Scientist: This site mixes exposed hydrophobic side chains with charged groups and a flexible, glycine-rich tail. How does a nanobody cover the greasy parts while satisfying the polar ones?

The target is the molybdopterin synthase sulfur carrier subunit from Bacillales: MINVLLFAGIREKAGRDTIRCERKGITVGELKLWLAETYPELADDMKRVMIAVNEEFADDSTVLKDGDQVAVIPPVSGG

The starting nanobody is: QVQLQESGGGLVQAGGSLRLSCAASGNGFSLAVMGWYRQAPGKEREFVAAILRSGSAKYADSVKGRFTISRDNAKNTVYLQMNSLKPEDTAVYYCASLLIGYWGQGTQVTVSS

Computed backbone of the complex, before any changes:
Amino acid sequence: MINVLLFAGIREKAGRDTIRCERKGITVGELKLWLAETYPELADDMKRVMIAVNEEFADDSTVLKDGDQVAVIPPVSGG
Amino acid sequence: QVQLQESGGGLVQAGGSLRLSCAASGNGFSLAVMGWYRQAPGKEREFVAAILRSGSAKYADSVKGRFTISRDNAKNTVYLQMNSLKPEDTAVYYCASLLIGYWGQGTQVTVSS
């Protein structure tokens, strides 16, 4: 179980604070694709987000483990 | 309830250095992911660097190796050390709280050739 945390505009678009992903052994890049496919309203955002896994920035090749906490960090816009 | 105040900008010659500071106030959540963005005239605001409370940092490709982001969690202050500055680094630099989508008023950095 991978726990995906959402913030700011992404949280608002998804209508939820968290998403649980039951896939195992996937990378951060694969998680972003899964999020875009499963939640089409987030597809464009997934092209521009930063990902942190357990309090460390991660790139697309990072392999996710059961129990990982994944923060989806949106780009800052307007204001 | 977040307040962000940037400082340290100015005019510097190419090849020079500047250190930007961002004095922040807010709750722990709003300060968990801090960063710097910049906006040059006629361009969109672009990402420069971000830092987690843990100290883990991420940089735009254009500044890697030249800029260093750091933070002092006891003072709620974020820094951007800018070395080997180029004219294309000229912009207004904004401190940001990324999890709430908020940024300060900005500080001007001008790099002359």
């Amino acid at each position: 179980m991978i726990n995906v945390l959402l913030f700011a505009g992404i949280r608002e678009k998804a209508g939820r604070d968290t998403i649980r992903c039951e896939r195992k052994g996937i990378t951060v890049g694969e998680l972003k694709l899964w999020l875009a496919e499963t939640y089409p309203e987030l597809a464009d955002d997934m092209k521009r987000v930063m990902i942190a896994v357990n309090e460390e920035f991660a790139d697309d090749s990072t392999v996710l483990k059961d129990g990982d906490q994944v923060a989806v960090i949106p780009p800052v816009s307007g204001g | 309830q977040v307040q962000l105040q940037e400082s340290g900008g100015g005019l510097v010659q190419a090849g020079g250095s500047l250190r930007l500071s961002c004095a922040a106030s807010g709750n722990g959540f709003s300060l968990a992911v801090m960063g710097w963005y910049r906006q040059a005239p006629g361009k969109e605001r672009e990402f420069v660097a971000a830092i987690l409370r843990s100290g883990s940092a991420k940089y735009a490709d254009s500044v890697k190796g030249r800029f260093t982001i750091s933070r002092d969690n006891a003072k709620n202050t974020v820094y951007l050390q800018m070395n080997s500055l180029k004219p294309e680094d000229t912009a207004v630099y904004y401190c940001a709280s990324l999890l709430i989508g908020y940024w300060g008023q900005g500080t001007q950095v001008t790099v002359s050739s």

Colleague: The structures and binding effects here are all computed, and none has been tested experimentally. Numbering is sequential along each chain, without an antibody scheme.

The nanobody's CDR2 lies against target M50 and the E55–F57 loop. CDR1 and CDR3 cover target F7 and I73, while CDR3 and framework residues Y37 and W103 hold the tail around target V76.

Scientist: What happens with A57T in CDR2 and G101D in CDR3?

Colleague: There is a predicted gain, and this mutant becomes the parent sequence. Binder G101 only grazes target V76, whereas aspartate packs against V76 and S77 and hydrogen-bonds to the side chain and backbone of S77. Framework R45 also bonds to that backbone. Binder position 57 stays peripheral, so the tail contacts are the likelier explanation, though the replacements are not separated.

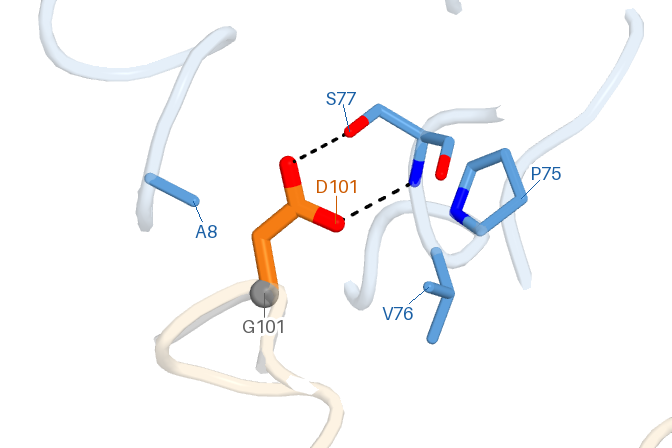
G101D near target A8, P75, V76 and S77, with the old side chain gray, the new one orange and target residues blue. These views use one predicted model apiece and draw its polar contacts as dashes; the text follows the consensus of the predictions, so the two can differ.

Scientist: And L52K in CDR2 with L98I in CDR3?

Colleague: The mutant is much less likely to bind, by the model, and has no reliable placement. In the parent sequence, L52 lies against target E55, E56 and F57, and L98 against target I73 and V76. Lysine might seem suited to the glutamates, but it may cover the aromatic ring poorly.

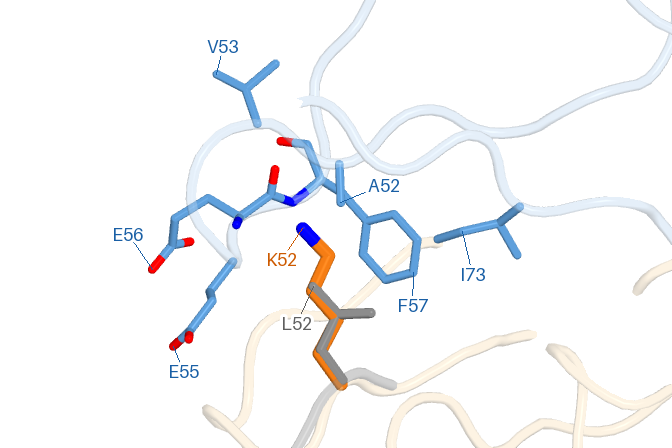
L52K laid onto the earlier pose, near target E55, E56 and F57.

Scientist: What about A50P in CDR2 with L98F?

Colleague: That gives a predicted loss. Proline keeps alanine's contacts with target M50 and F57. Phenylalanine keeps leucine's and also reaches target M50, which framework F47 stops touching. The ring may crowd its neighbor out, or proline may strain the strand.

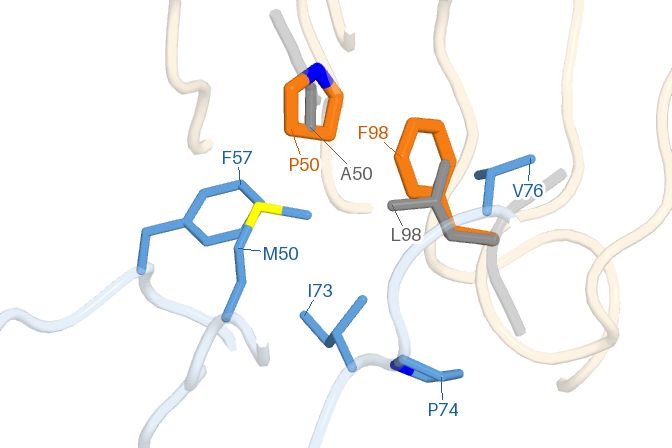
L98F and A50P near target M50, F57, I73 and V76.

Scientist: Suppose CDR2 takes L52I and S56Y.

Colleague: The predicted loss is large, and the model cannot place the binder with confidence. The original S56 sits against target E56 and hydrogen-bonds to the backbone of target F57, where tyrosine may be too bulky. Isoleucine changes the branching next door, and this pair cannot tell us which matters.

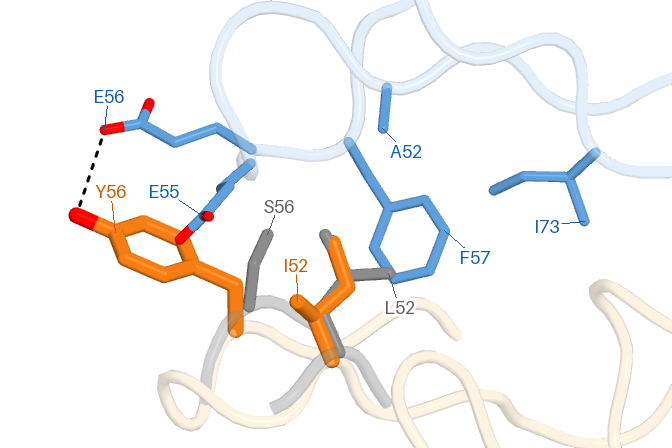
L52I and S56Y near target E55, E56 and F57.

Scientist: How do L98V and L99I fare in CDR3?

Colleague: By the model, binding becomes less likely. Valine still touches target I73 and V76. Binder L99 spans target F7 and I73, but isoleucine touches only F7. Branching closer to the backbone may cost the reach needed to cover this hydrophobic patch.

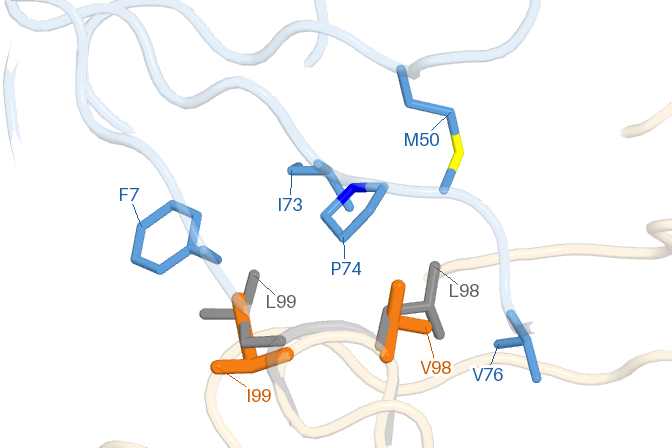
L98V and L99I near target F7, I73 and V76.

Scientist: What follows from L52G with D101Y?

Colleague: A large predicted loss, with a shifted pose. Glycine scarcely touches the target loop that leucine covers. Tyrosine meets target A8, P74 and S77 and keeps a hydrogen bond to S77, but the bonds from positions 101 and 45 to its backbone disappear. Binder V33 moves from target I73 toward E55 and F57, perhaps filling the vacated space.

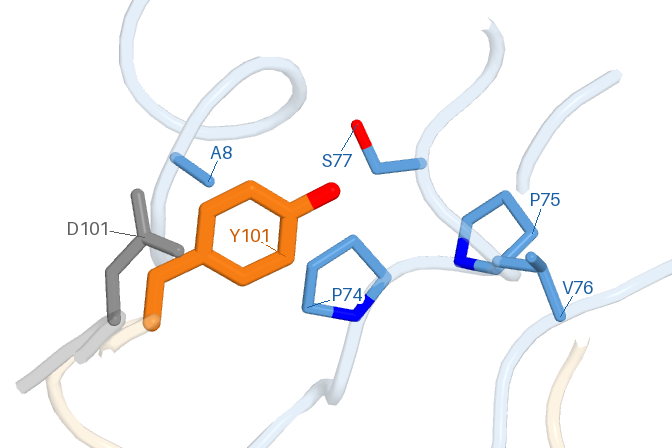
D101Y near target A8, P74 and S77, with the old binder laid onto the new pose.

Scientist: And tryptophans in CDR2 and CDR3, K58W and L99W?

Colleague: This mutant is far less likely to bind, by the model, and finds no dependable pose. Binder K58 normally lies along target M50 and F57, presumably using its hydrocarbon stem, while L99 covers target F7 and I73. Broad, rigid rings may not fit one or both places.

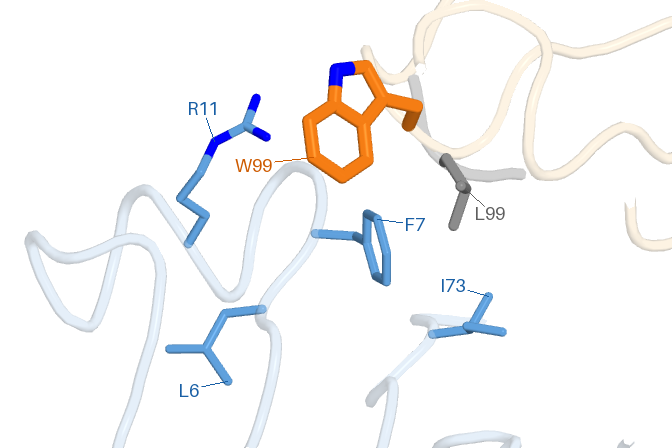
L99W near target F7, R11 and I73.

Scientist: What does V33Y in CDR1 do alongside D101L?

Colleague: They bring a predicted loss. Tyrosine keeps valine's contact with target I73 and adds A71. Leucine touches only target P74, giving up aspartate's hydrogen bonds to S77, and the bond from binder R45 goes too. Binder L98 leaves target V76 and L99 leaves I73, suggesting that the core loosens.

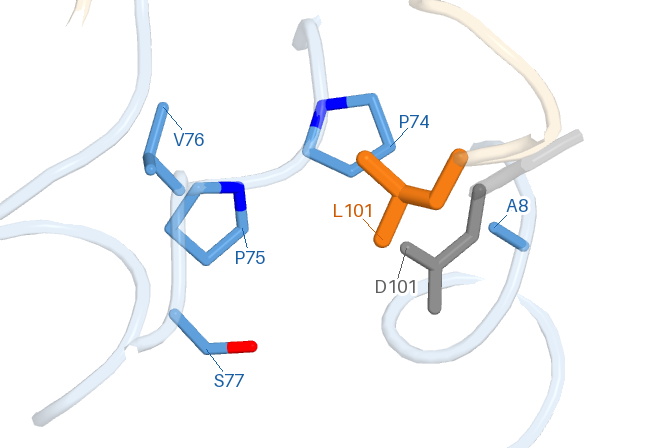
D101L near target P74, V76 and S77.

Scientist: How about L52A with S56N?

Colleague: The model predicts a large loss. Alanine touches target F57 but neither glutamate. Asparagine hydrogen-bonds to target E56 in place of serine's bond to the F57 backbone. The pose shifts, pulling binder F29 off target F7 and V33 off I73, so this part of CDR2 seems to position the whole interface.

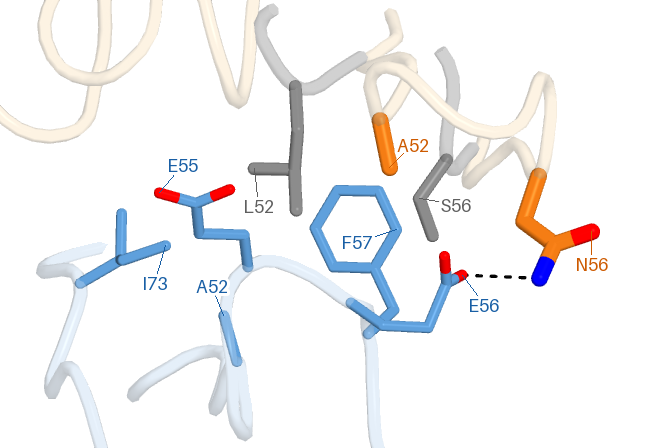
L52A and S56N near target E55, E56 and F57.

Scientist: What if I51M accompanies L52K in CDR2?

Colleague: Again the predicted loss is large, with no trustworthy pose. Binder I51 only brushes target F57, while L52 packs against it. Both mutants containing K52 fare this way with different partners, which casts suspicion on the lysine without isolating it.

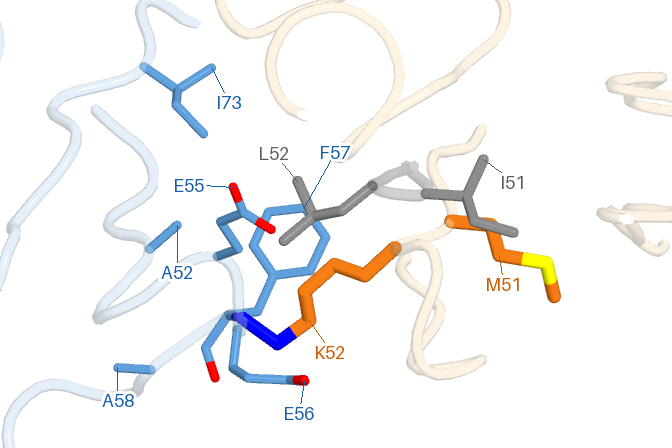
L52K and I51M near target E55, E56 and F57.

Scientist: And I51V with D101E?

Colleague: This mutant is more likely to bind, by the model, and becomes the parent sequence. Binder position 51 remains marginal. The longer glutamate packs against target A8 and P74 instead of V76 and S77, and the hydrogen bonds to S77 from positions 101 and 45 vanish. Those bonds are evidently dispensable, but the contacts do not clearly explain the gain.

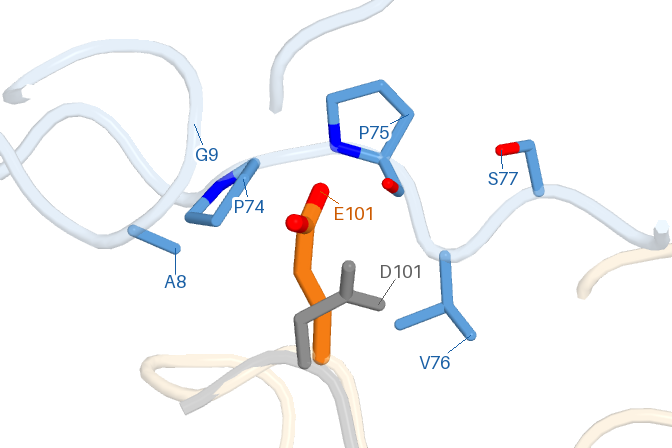
D101E near target A8, P74, V76 and S77.

Scientist: What comes of V33T with L98V?

Colleague: A large loss is predicted. Threonine hardly reaches target I73, and valine at 98 keeps target V76 but loses I73. Binder F29 also leaves target F7, while S56 gains a hydrogen bond to target E56. A more polar side chain and a shorter one probably leave I73 poorly covered.

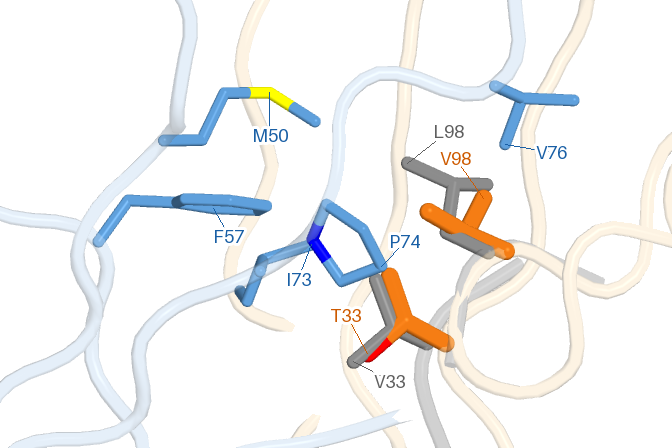
L98V and V33T near target F57, I73 and V76.

Scientist: Consider A50Y and T57W in CDR2.

Colleague: Binding is much less likely, by the model, and the placement is uncertain. Binder A50 sits against target F57 with just a methyl group, so tyrosine may have no room. T57 is barely in contact, leaving tryptophan's part unclear.

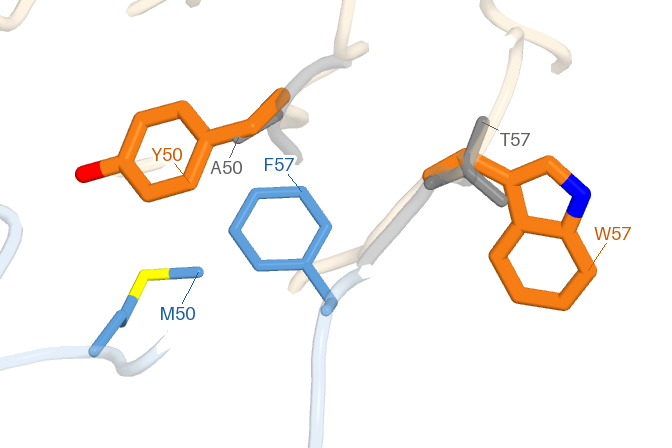
A50Y and T57W near target M50 and F57.

Scientist: What about two arginines, L52R and K58R?

Colleague: They produce a large predicted loss and no convincing pose. Both original side chains lie on target F57, with K58 also covering M50. Arginine keeps the charge at 58 but adds one at 52. As with lysine, the nearby target glutamates apparently do not compensate.

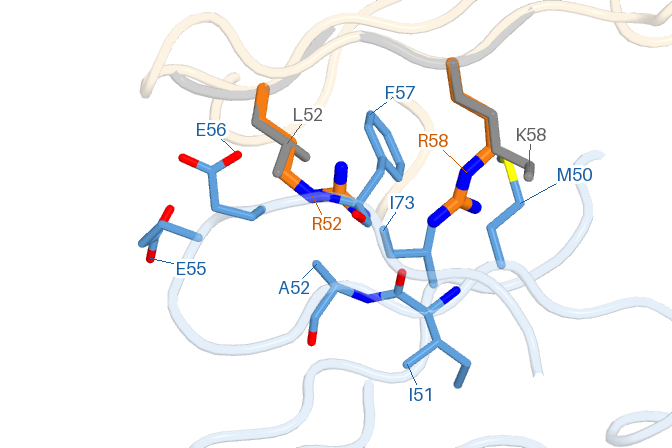
L52R and K58R laid onto the earlier pose, near target M50, E55, E56 and F57.

Scientist: And L52Y with S56H?

Colleague: The result is a predicted loss. Tyrosine leaves target E55, keeps E56 and F57, reaches A52 and hydrogen-bonds to the backbone of target I51. Histidine touches target F57 without serine's backbone bond. The pose shifts and binder R53 forms a salt bridge with target E56, but F29 leaves target F7 and Y37 loses its packing on V76. The new contacts seem not to repay that displacement.

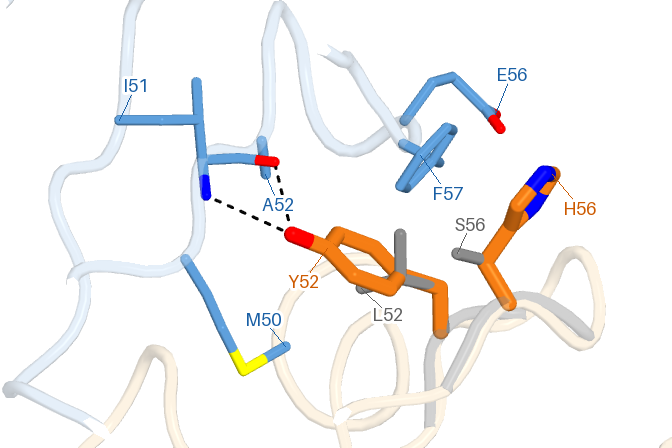
L52Y and S56H near target I51, A52, E56 and F57, with the old binder laid onto the new pose.

Scientist: How does S56M with T57F turn out?

Colleague: It is far less likely to bind, by the model. Methionine still touches target E56 but lacks serine's hydrogen bond to the target F57 backbone. The binder's new phenylalanine stays as peripheral as threonine. The missing bond is a plausible cause, though not an isolated one.

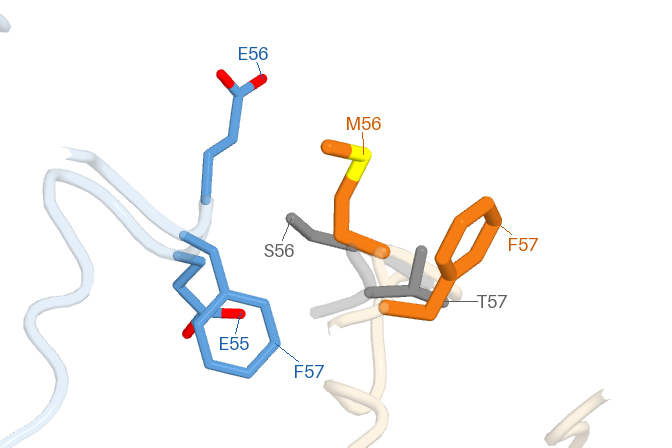
S56M and T57F near target E55, E56 and F57.

Scientist: What about F29D, V51F, S56N and L99P, across the CDRs?

Colleague: The predicted loss is large, with no settled pose. Binder F29 and L99 both cover target F7 in the parent sequence, and both change, as does the hydrogen-bonding S56. Proline may also distort CDR3, and phenylalanine adds bulk at the marginal position 51. No single replacement can be blamed.

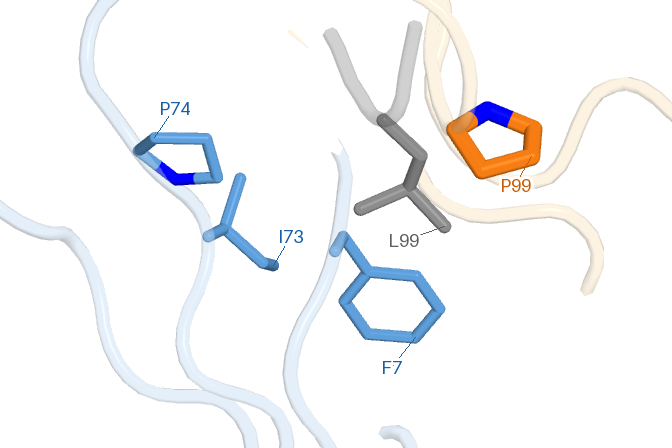
L99P near target F7, I73 and P74.

Scientist: And A50V with E101H?

Colleague: Here the model gives a large predicted loss. Valine keeps alanine's contact with target F57 and adds M50, while histidine touches target A8 and P74 just as glutamate does. The contacts do not explain it, although crowding at 50 or losing the charge at 101 might.

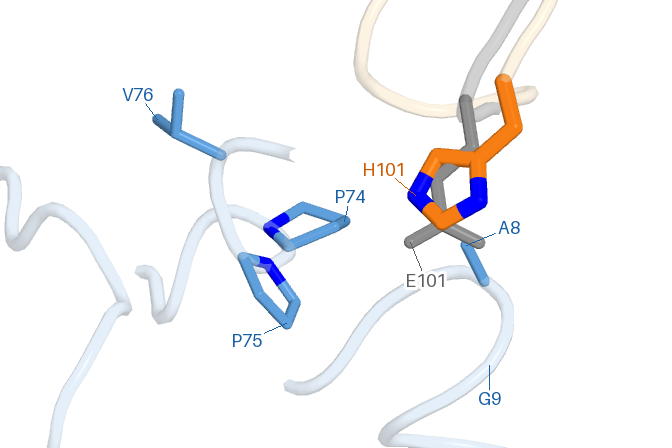
E101H near target A8, G9 and P74.

Scientist: What happens with F29E, S30A and L31T in CDR1, plus L52I?

Colleague: They give a predicted gain and are carried forward. Glutamate at 29 still packs on target F7 and adds a salt bridge to target R11. Binder positions 30 and 31 make no lasting contact before or after. Isoleucine keeps leucine's contacts with target E55, E56 and F57, and binder E101 gains a hydrogen bond to the target G9 backbone.

The new polar contacts plausibly help, though no replacement is isolated. Since I52 fits here, S56Y looks the likelier source of their earlier joint loss.

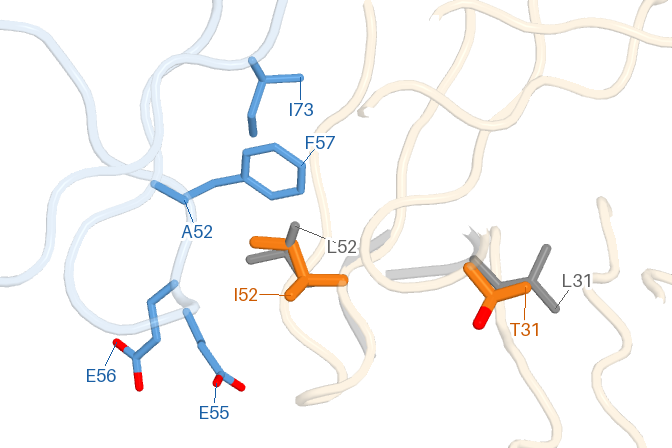
L52I and L31T, with target E55, E56, F57 and I73 among the residues drawn.

Scientist: Which design is best overall?

Colleague: That last mutant, which is much more likely to bind than the starting nanobody, by the model, and has a confidently predicted interface. It carries F29E, S30A, L31T, I51V, L52I, A57T and G101E.

Its sequence is: QVQLQESGGGLVQAGGSLRLSCAASGNGEATAVMGWYRQAPGKEREFVAAVIRSGSTKYADSVKGRFTISRDNAKNTVYLQMNSLKPEDTAVYYCASLLIEYWGQGTQVTVSS

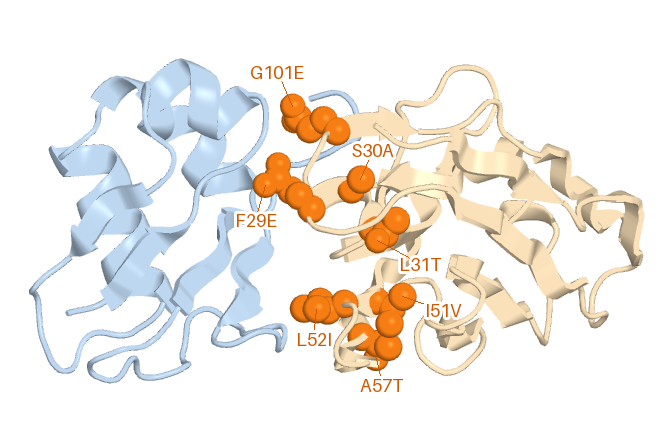
The final complex, with the target pale blue, the binder pale orange and side chains that differ from the start as orange spheres.

Scientist: So what does this target want from a binder?

Colleague: The predictions favor an aliphatic core, with binder V33, L98 and L99 covering target I73, V76 and F7. Framework Y37 and W103 hold target V76, and F47 covers M50. Around target F57, they favor alanine at binder position 50, leucine or isoleucine at 52, lysine at 58, and serine at 56 for its backbone hydrogen bond. At the rim they favor acidic side chains, with binder E29 pairing with target R11 and E101 reaching the G9 backbone.

They disfavor a positive charge or a tiny side chain at 52, larger residues at 50 and 56, and aromatic or beta-branched substitutes for the CDR3 leucines. Each of those lessons rests on combined replacements, so the pattern is firmer than any single assignment.